# A helical minibinder against SlmA

The target is the nucleoid occlusion factor SlmA from Colwellia psychrerythraea, and the starting design is a 70-residue minibinder that meets it through helices 1, 2 and 4.

Target sequence: MVATQNKNLKPNRKHQILESLALMLQNCPGQRITTAKLAAEVGFSEAALYRHFPSKARMFEGLIDFIEESIFSRINLILADHKEALVRCHHILHVLVVFAERNPGMCRILAGDALMGENERLRGRVHQFFEKLESQFKQVLRERKLREGKTFTINEAALASLLVSFAEGKISQYVRSGYSKKPSTDFNEQWQFLMANK

Starting binder: MSEEEIFEAALEAFGSGDIKKYYRLKEILEANDEASLKSLMEELLSEGYSEEDASRIIEKQRKTLEAYNQ

Here is the predicted structure of the unmutated complex.
Amino acid sequence: MVATQNKNLKPNRKHQILESLALMLQNCPGQRITTAKLAAEVGFSEAALYRHFPSKARMFEGLIDFIEESIFSRINLILADHKEALVRCHHILHVLVVFAERNPGMCRILAGDALMGENERLRGRVHQFFEKLESQFKQVLRERKLREGKTFTINEAALASLLVSFAEGKISQYVRSGYSKKPSTDFNEQWQFLMANK
Amino acid sequence: MSEEEIFEAALEAFGSGDIKKYYRLKEILEANDEASLKSLMEELLSEGYSEEDASRIIEKQRKTLEAYNQ
Repeated sequence: MVATQNKNLKPNRKHQILESLALMLQNCPGQRITTAKLAAEVGFSEAALYRHFPSKARMFEGLIDFIEESIFSRINLILADHKEALVRCHHILHVLVVFAERNPGMCRILAGDALMGENERLRGRVHQFFEKLESQFKQVLRERKLREGKTFTINEAALASLLVSFAEGKISQYVRSGYSKKPSTDFNEQWQFLMANK
Repeated sequence: MSEEEIFEAALEAFGSGDIKKYYRLKEILEANDEASLKSLMEELLSEGYSEEDASRIIEKQRKTLEAYNQ
């Protein structure tokens, strides 16, 4: 008798858990996710869930890690392929808009809605994400003089703050409207207005 | 395809926030084995890209992962 080995590569169970968490956040607006409900959704026992993530806070951190990796890997590509400050900022903002529109559940994390009543450090992680994003915009804007010989009519730190505020506003409106007010709505026209005379 | 079109295709095909697709693409590119890369190429060809353009897209995706891991 020959024993057959199942050669199916099992999906990464951490990624399965994170994917299900993101989907539950999308589909259950205004409701707190429990580990029991998440375990049921993934098809695991709670014990199995905890073998991969020792707490719900760690599961949320896994999603925040994914958001950071996904966004900043795309930003790195933009910076490698484009050298003009306005072109870079336009693409970066567009990446944020597209990511948000395609990931309603993760927008609940970025908007803070999903983090109410959760471990306080999670809001700190989201704050750090937006601070890193603002720093990236600021660096790109400040390099304009060195790279292009041009300056802005507005302070670069203020402009960076405005761009982050714009992205956050789009995300917040998307979540608050029940995903009906899409981040991409009027984006190109709004970009043109923001950067007129820049 | 233009450089801008290749750039946009690389961003789109990179998994656009899909956790499963993103980590599968990362695994394929890090493994760098013939069978995995052939599967990725065939997927891009089935989406309508020429072999040359598909190769350019894959290379840009690889550069993205290398830059992030630095």

On binder helix 1, Phe7 and Leu11 rest against target Ile78 and Arg74, while Glu12 pairs with target Arg102. Helix 2 gathers Ile19, Tyr22 and Tyr23 around target Phe66, and its Lys26 forms a salt bridge with target Glu69. Helix 4 sets Thr64 and Tyr68 against target Ser73 and pairs Lys60 with target Asp81.

All structures and binding outcomes here are computed predictions, not measurements. Each candidate makes one or more swaps in the working design, the best binder up to that point.

## 1. F14L

The F14L change is predicted to hurt binding. Binder Phe14, on helix 1, only grazes target Ser73 and Arg74, yet with leucine the binder cannot be placed reliably. Such light contacts do not explain the loss, and the swap is dropped.

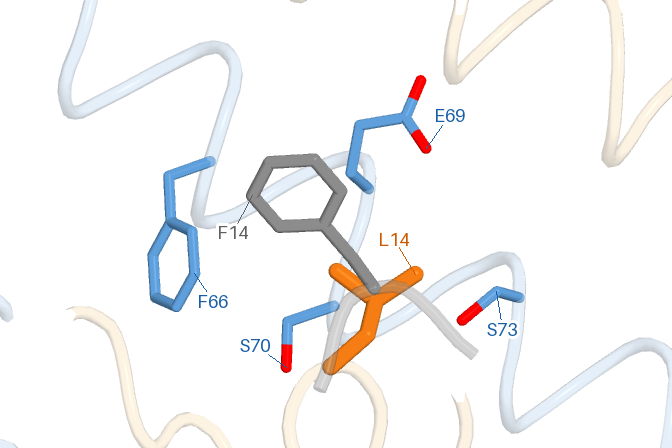
F14L near target Phe66, Glu69, Ser70 and Ser73, with the old binder overlaid on the new pose, the old side chain gray, the new one orange and target residues blue. Each close-up shows one of several predicted models, with close polar atoms joined by dashes; a bond that most other predictions lack is treated as absent in the text.

## 2. F14L+S16R

If the binder is edited by F14L+S16R, it is expected to bind less strongly. Binder Ser16 starts with a backbone hydrogen bond to target Asn103, but the edited binder's position is uncertain. Arginine fails to rescue F14L, and neither swap is kept.

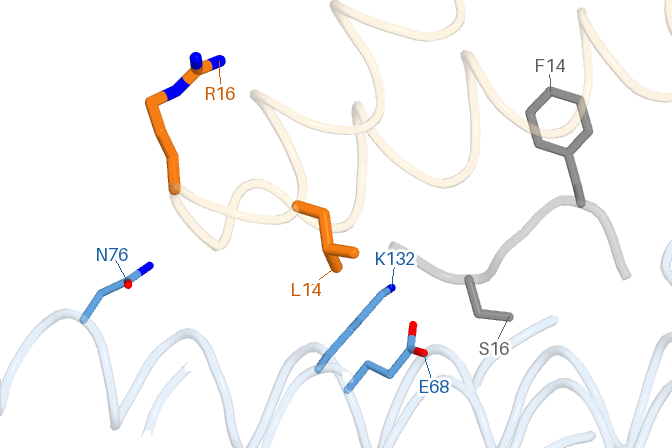
S16R and F14L, overlaid in the new pose, with target Glu68, Asn76 and Lys132.

## 3. K60L

K60L, compared with the working design, is predicted to reduce affinity. Binder Lys60 lies against target Leu77 and pairs with target Asp81. Leucine cannot supply that charge, which may be why no dependable pose emerges. Lysine stays.

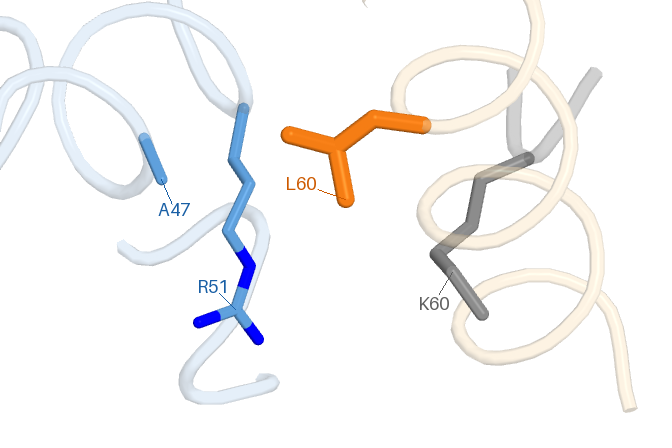
K60L, overlaid in the new pose, with target Ala47 and Arg51.

## 4. G15Q+G17H+Y68V

With G15Q+G17H+Y68V, the binder's predicted grip is worse. Binder Gly15 skims target Arg74, loop Gly17 skims target Phe66 and Asn103, and Tyr68 covers target Glu69, Phe72 and Ser73. The candidate has no clear placement and is set aside. Crowding at the glycine sites or loss of the ring could be responsible.

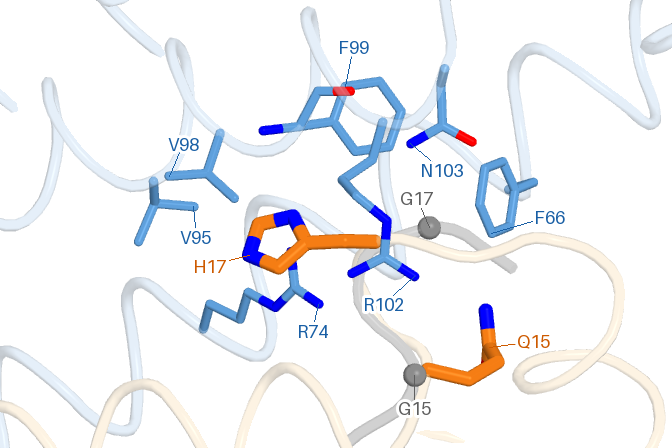
G17H and G15Q among target residues including Phe66, Arg74, Arg102 and Asn103.

## 5. T64A

The T64A change is predicted to help binding greatly. On binder helix 4, threonine leans on target Ser73, whereas alanine meets target Leu77 and makes a backbone hydrogen bond to target Asn76. Binder Leu11 and Tyr22 also gain contacts with target Val95 and Ser70, suggesting that the smaller side chain lets the helices seat better. This becomes the working design.

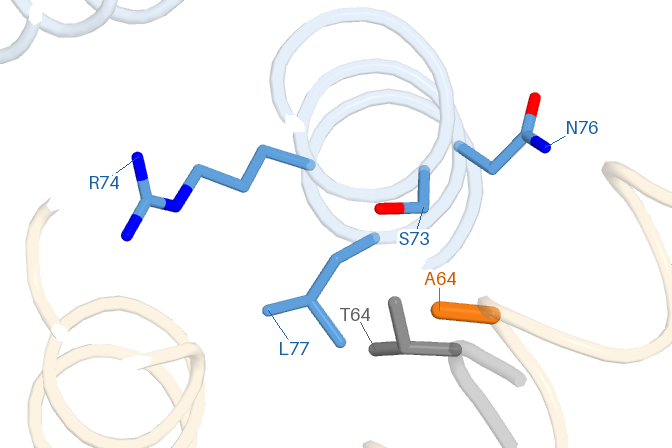
T64A beside target Ser73, Arg74, Asn76 and Leu77.

## 6. A31Q

Edited by A31Q, the binder is expected to bind slightly more strongly. Its loop residue Ala31 has no lasting target contact, while the longer glutamine just reaches target Asn8. That is thin evidence for a cause, but the swap is carried forward.

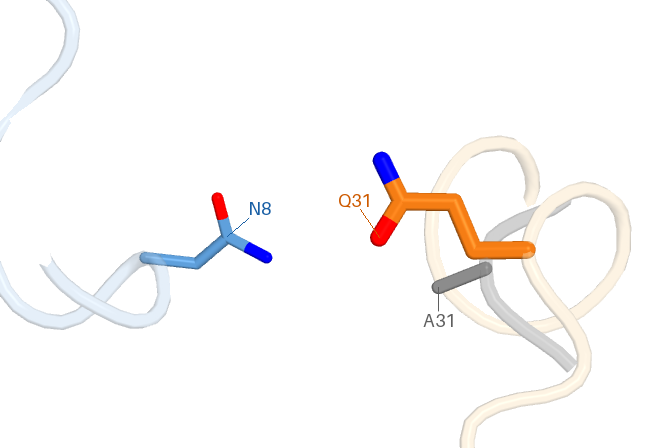
A31Q, overlaid in the new pose, with target Asn8.

## 7. Y68N

Relative to the working design, Y68N is predicted to lower affinity. Binder Tyr68 lies across target Glu69 and Phe72. Asparagine still touches Phe72 and hydrogen-bonds to target Ser73, Asn76 and the Glu69 backbone, but binder Glu12 loses its salt bridge to target Arg102. The new bonds apparently do not repay the missing ring and charge pair, so tyrosine stays.

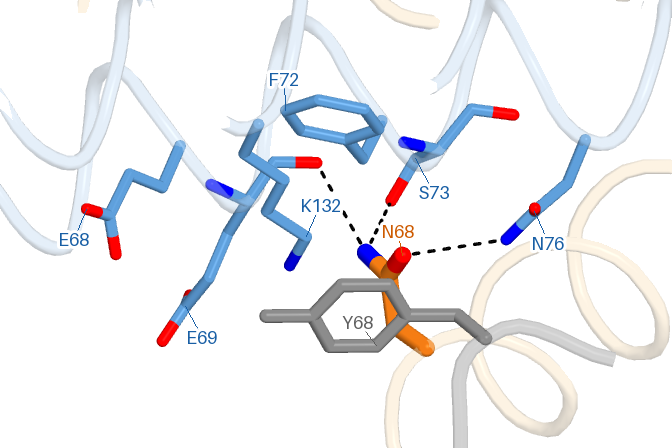
Y68N among target residues including Glu69, Phe72, Ser73 and Asn76.

## 8. F14L+K26Q

With F14L+K26Q, the modelled grip is far worse. Binder Phe14 now rests on target Ser73, Arg74 and Leu77, and Lys26 pairs with target Glu69. Removing both ring and charge leaves no trustworthy pose, and their effects cannot be separated here. Both swaps are discarded.

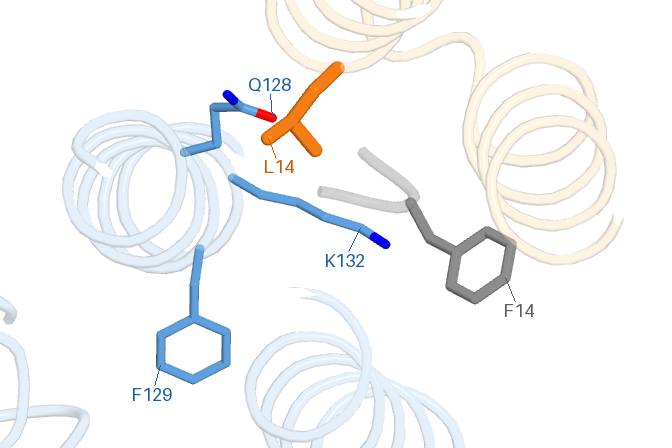
F14L, overlaid in the new pose, with target Gln128, Phe129 and Lys132.

## 9. F14L+Y22F+N32G

The F14L+Y22F+N32G change is predicted to help binding. Binder Leu14 retains target Arg74 and Leu77 but releases Ser73. Binder Phe22 keeps the ring contacts with target Phe66, Glu69 and Ser70, shedding tyrosine's hydrogen bonds to Ser73 and the Glu69 backbone. Binder loop position 32 has no persistent contact before or after.

All three swaps enter the working design, though none can claim the gain alone. F14L, unfavorable by itself earlier, seems to depend on its surroundings.

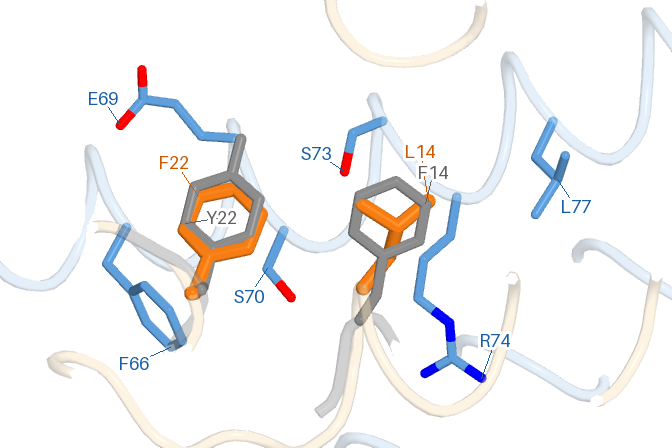
Y22F and F14L with target Phe66, Glu69, Ser70, Ser73, Arg74 and Leu77.

## 10. F7N+K20H+Y23M

If it takes F7N+K20H+Y23M, the binder is expected to bind far less strongly. Its Phe7 spans target Leu77, Ile78, Asp81, His82 and His91, whereas asparagine offers only a hydrogen bond to Asp81. Binder His20 lacks lysine's salt bridge to target Glu19, and Met23 lacks tyrosine's hydrogen bond to target Glu69. The pose shifts, plausibly through lost aromatic packing, and the set is dropped.

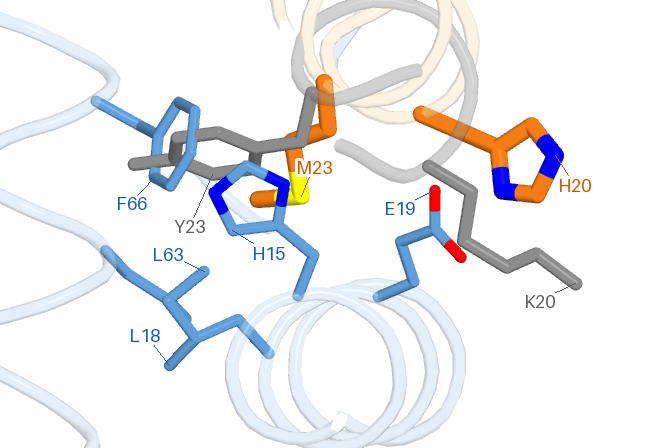
Y23M and K20H, overlaid in the new pose, with target His15, Leu18, Glu19, Leu63 and Phe66.

## 11. D18G+K60L

D18G+K60L, compared with the working design, is predicted to leave affinity about the same. Glycine removes a binder loop charge close to the similarly negative target Glu19. Binder Leu60 touches target Leu77 but forfeits the salt bridge to Asp81. Relief of repulsion may offset lost attraction, and the pair is not adopted.

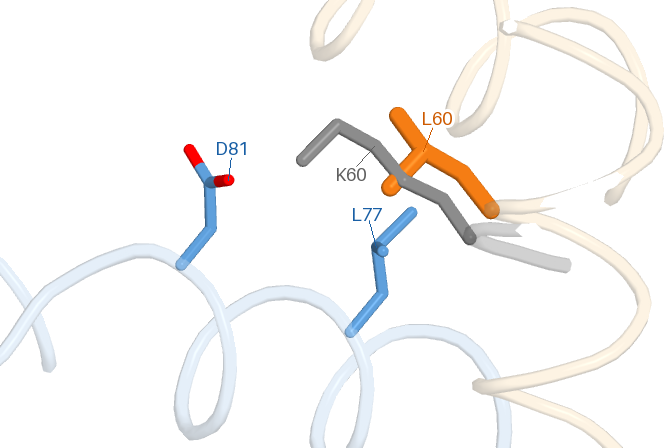
K60L beside target Leu77 and Asp81.

## 12. K26Q

With K26Q, the binder is predicted to grip far worse. Neutral glutamine cannot reproduce the salt bridge from binder Lys26 to target Glu69, and no reliable arrangement is found. Tested alone, the swap marks this charge pair as a likely anchor and could account for candidate 8. Lysine is retained.

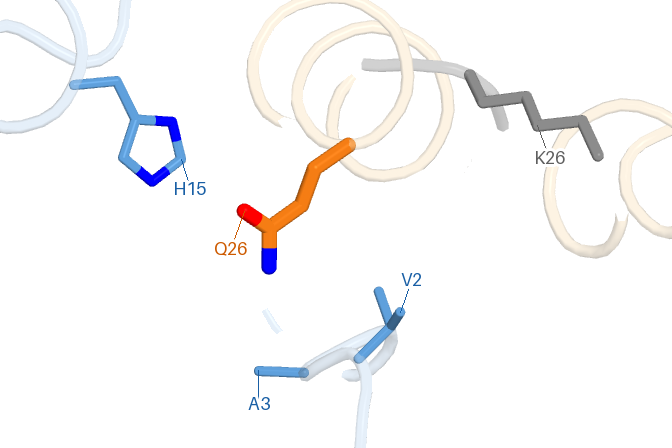
K26Q, overlaid in the new pose, with target Val2, Ala3 and His15.

## 13. L14W+A64T

The L14W+A64T change is predicted to hurt binding. Binder Trp14 trades leucine's packing against target Arg74 and Leu77 for contact with Ser73 and a backbone hydrogen bond to Arg74. Binder Thr64 also meets target Ser73 and loses the backbone bond to Asn76. The added bulk may disturb the fit, since binder Lys26 loses its salt bridge too. Neither swap is kept.

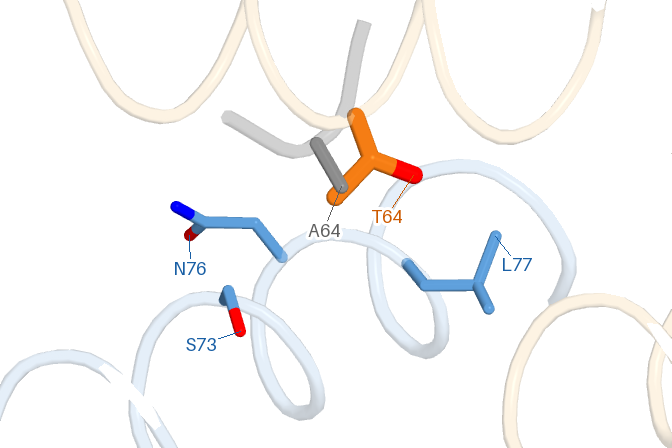
A64T beside target Ser73, Asn76 and Leu77.

## 14. K20S

Edited by K20S, the binder is expected to bind about as strongly. On helix 2, serine keeps the backbone hydrogen bond to target Glu19 and replaces lysine's salt bridge with a side-chain hydrogen bond. This charge pair appears dispensable, and the working design is unchanged.

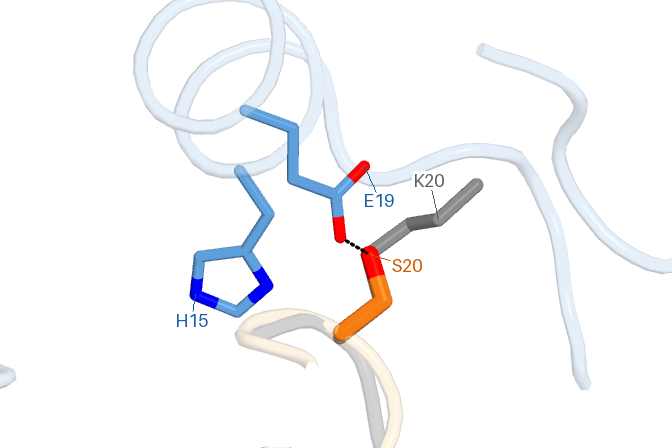
K20S beside target His15 and Glu19.

## 15. S16K+K20S

Against the working design, S16K+K20S is predicted to enhance affinity slightly. Binder Ser20 again hydrogen-bonds to target Glu19, and the backbone bond from binder Gly15 moves from target Arg74 to Arg102. Because K20S alone is neutral, S16K probably tips the balance, although either residue at binder position 16 only brushes target Arg102, leaving the mechanism unclear. Both swaps are carried forward.

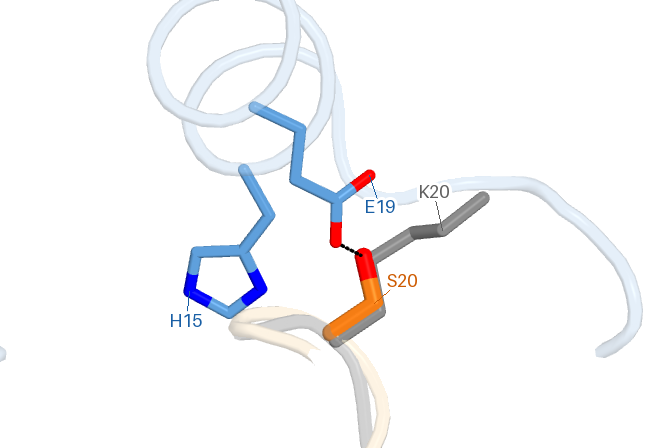
K20S with target His15 and Glu19.

## 16. D18R

With D18R, the computed grip is far worse. Binder Asp18 sits near the like charge of target Glu19, but arginine meets another like charge in target Arg102. Despite new hydrogen bonds, the pose shifts and binder Phe7 leaves target Leu77, Ile78 and Asp81. That lost packing may explain the cost, and aspartate stays.

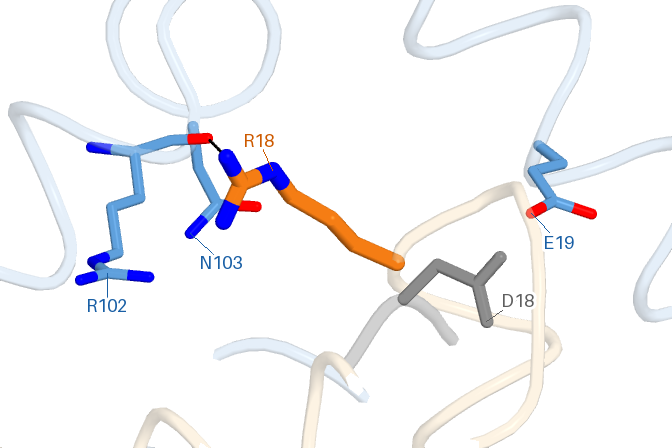
D18R with target Glu19, Arg102 and Asn103.

## 17. L25V+K60L

The L25V+K60L change is predicted to hurt binding severely. Binder Leu60 keeps target Leu77 but loses the Asp81 salt bridge, while binder Phe7 parts from target His82 and His91. Binder position 25, on helix 2, has no stable target contact either way, so any effect of valine is presumably indirect. The blame cannot be divided, and both swaps are dropped.

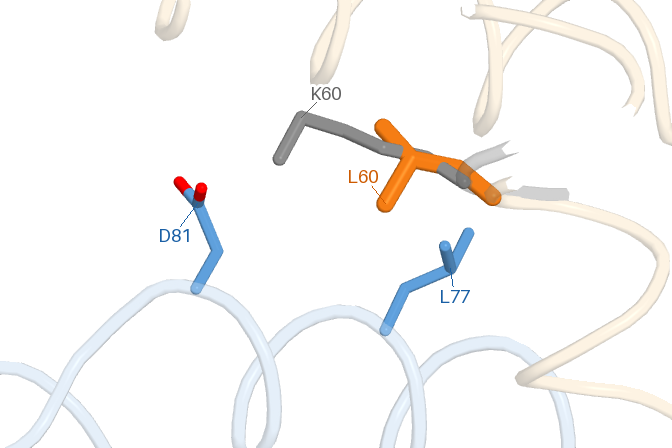
K60L with target Leu77 and Asp81.

## 18. A64T

If edited by A64T, the binder is expected to bind less strongly. Threonine adds target Asn76 to alanine's contact with Leu77, but binder Leu11 loses target Ile78 and binder Ala67 loses target Asn76. As candidate 5 suggests, a branched side chain here seems to compromise packing elsewhere. Alanine remains.

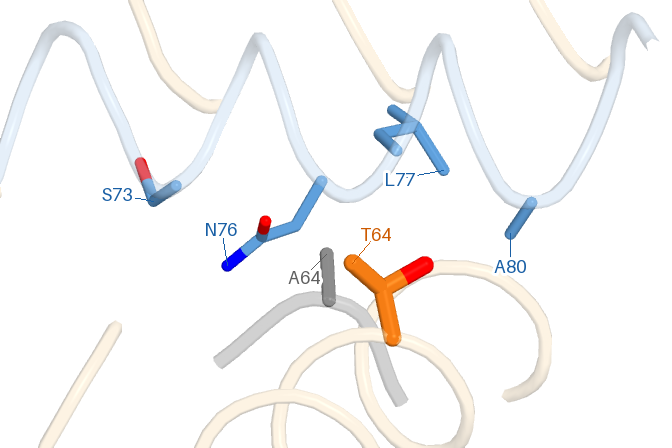
A64T with target Ser73, Asn76, Leu77 and Ala80.

## The resulting design

The best design is candidate 15, which carries F14L+S16K+K20S+Y22F+A31Q+N32G+T64A. It is predicted to bind far better than the start, with a confidently modelled interface.

Final binder: MSEEEIFEAALEALGKGDISKFYRLKEILEQGDEASLKSLMEELLSEGYSEEDASRIIEKQRKALEAYNQ

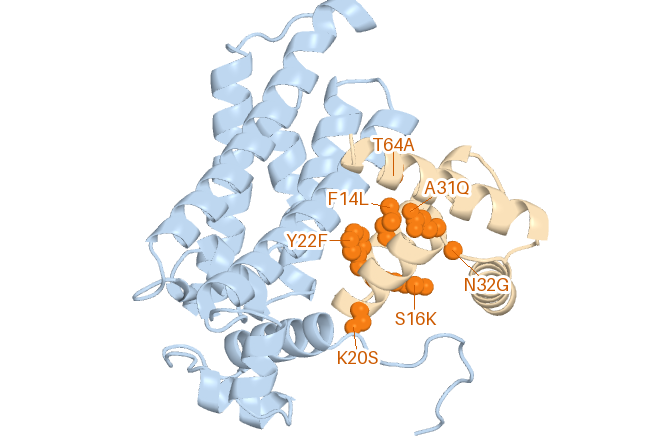
The final complex, with the target pale blue, the binder pale orange and side chains that differ from the start as orange spheres.

## What SlmA wants from a binder

The predictions favor nonpolar packing on two target patches. Binder Phe7 and Leu11 cover the region around target Leu77 and Ile78, while binder Ile19, Phe22 and Tyr23 surround target Phe66. Support for these residues comes from contacts and combined swaps. Single swaps speak more directly for helix 4, favoring small alanine over threonine at binder position 64 and aromatic tyrosine over asparagine at 68.

Around this packing, the predictions favor lysine at binder position 26 opposite target Glu69 and, less decisively, at 60 opposite target Asp81. Binder Glu12 retains its pairing with target Arg102, and serine suffices at binder position 20 to engage target Glu19.

The predictions disfavor neutralizing binder Lys26 or placing arginine at binder position 18. Binder position 14 accepts leucine only in some settings, and tryptophan has no support there. Above all, they favor preserving the aromatic contacts and anchoring salt bridges over trading them for extra hydrogen bonds.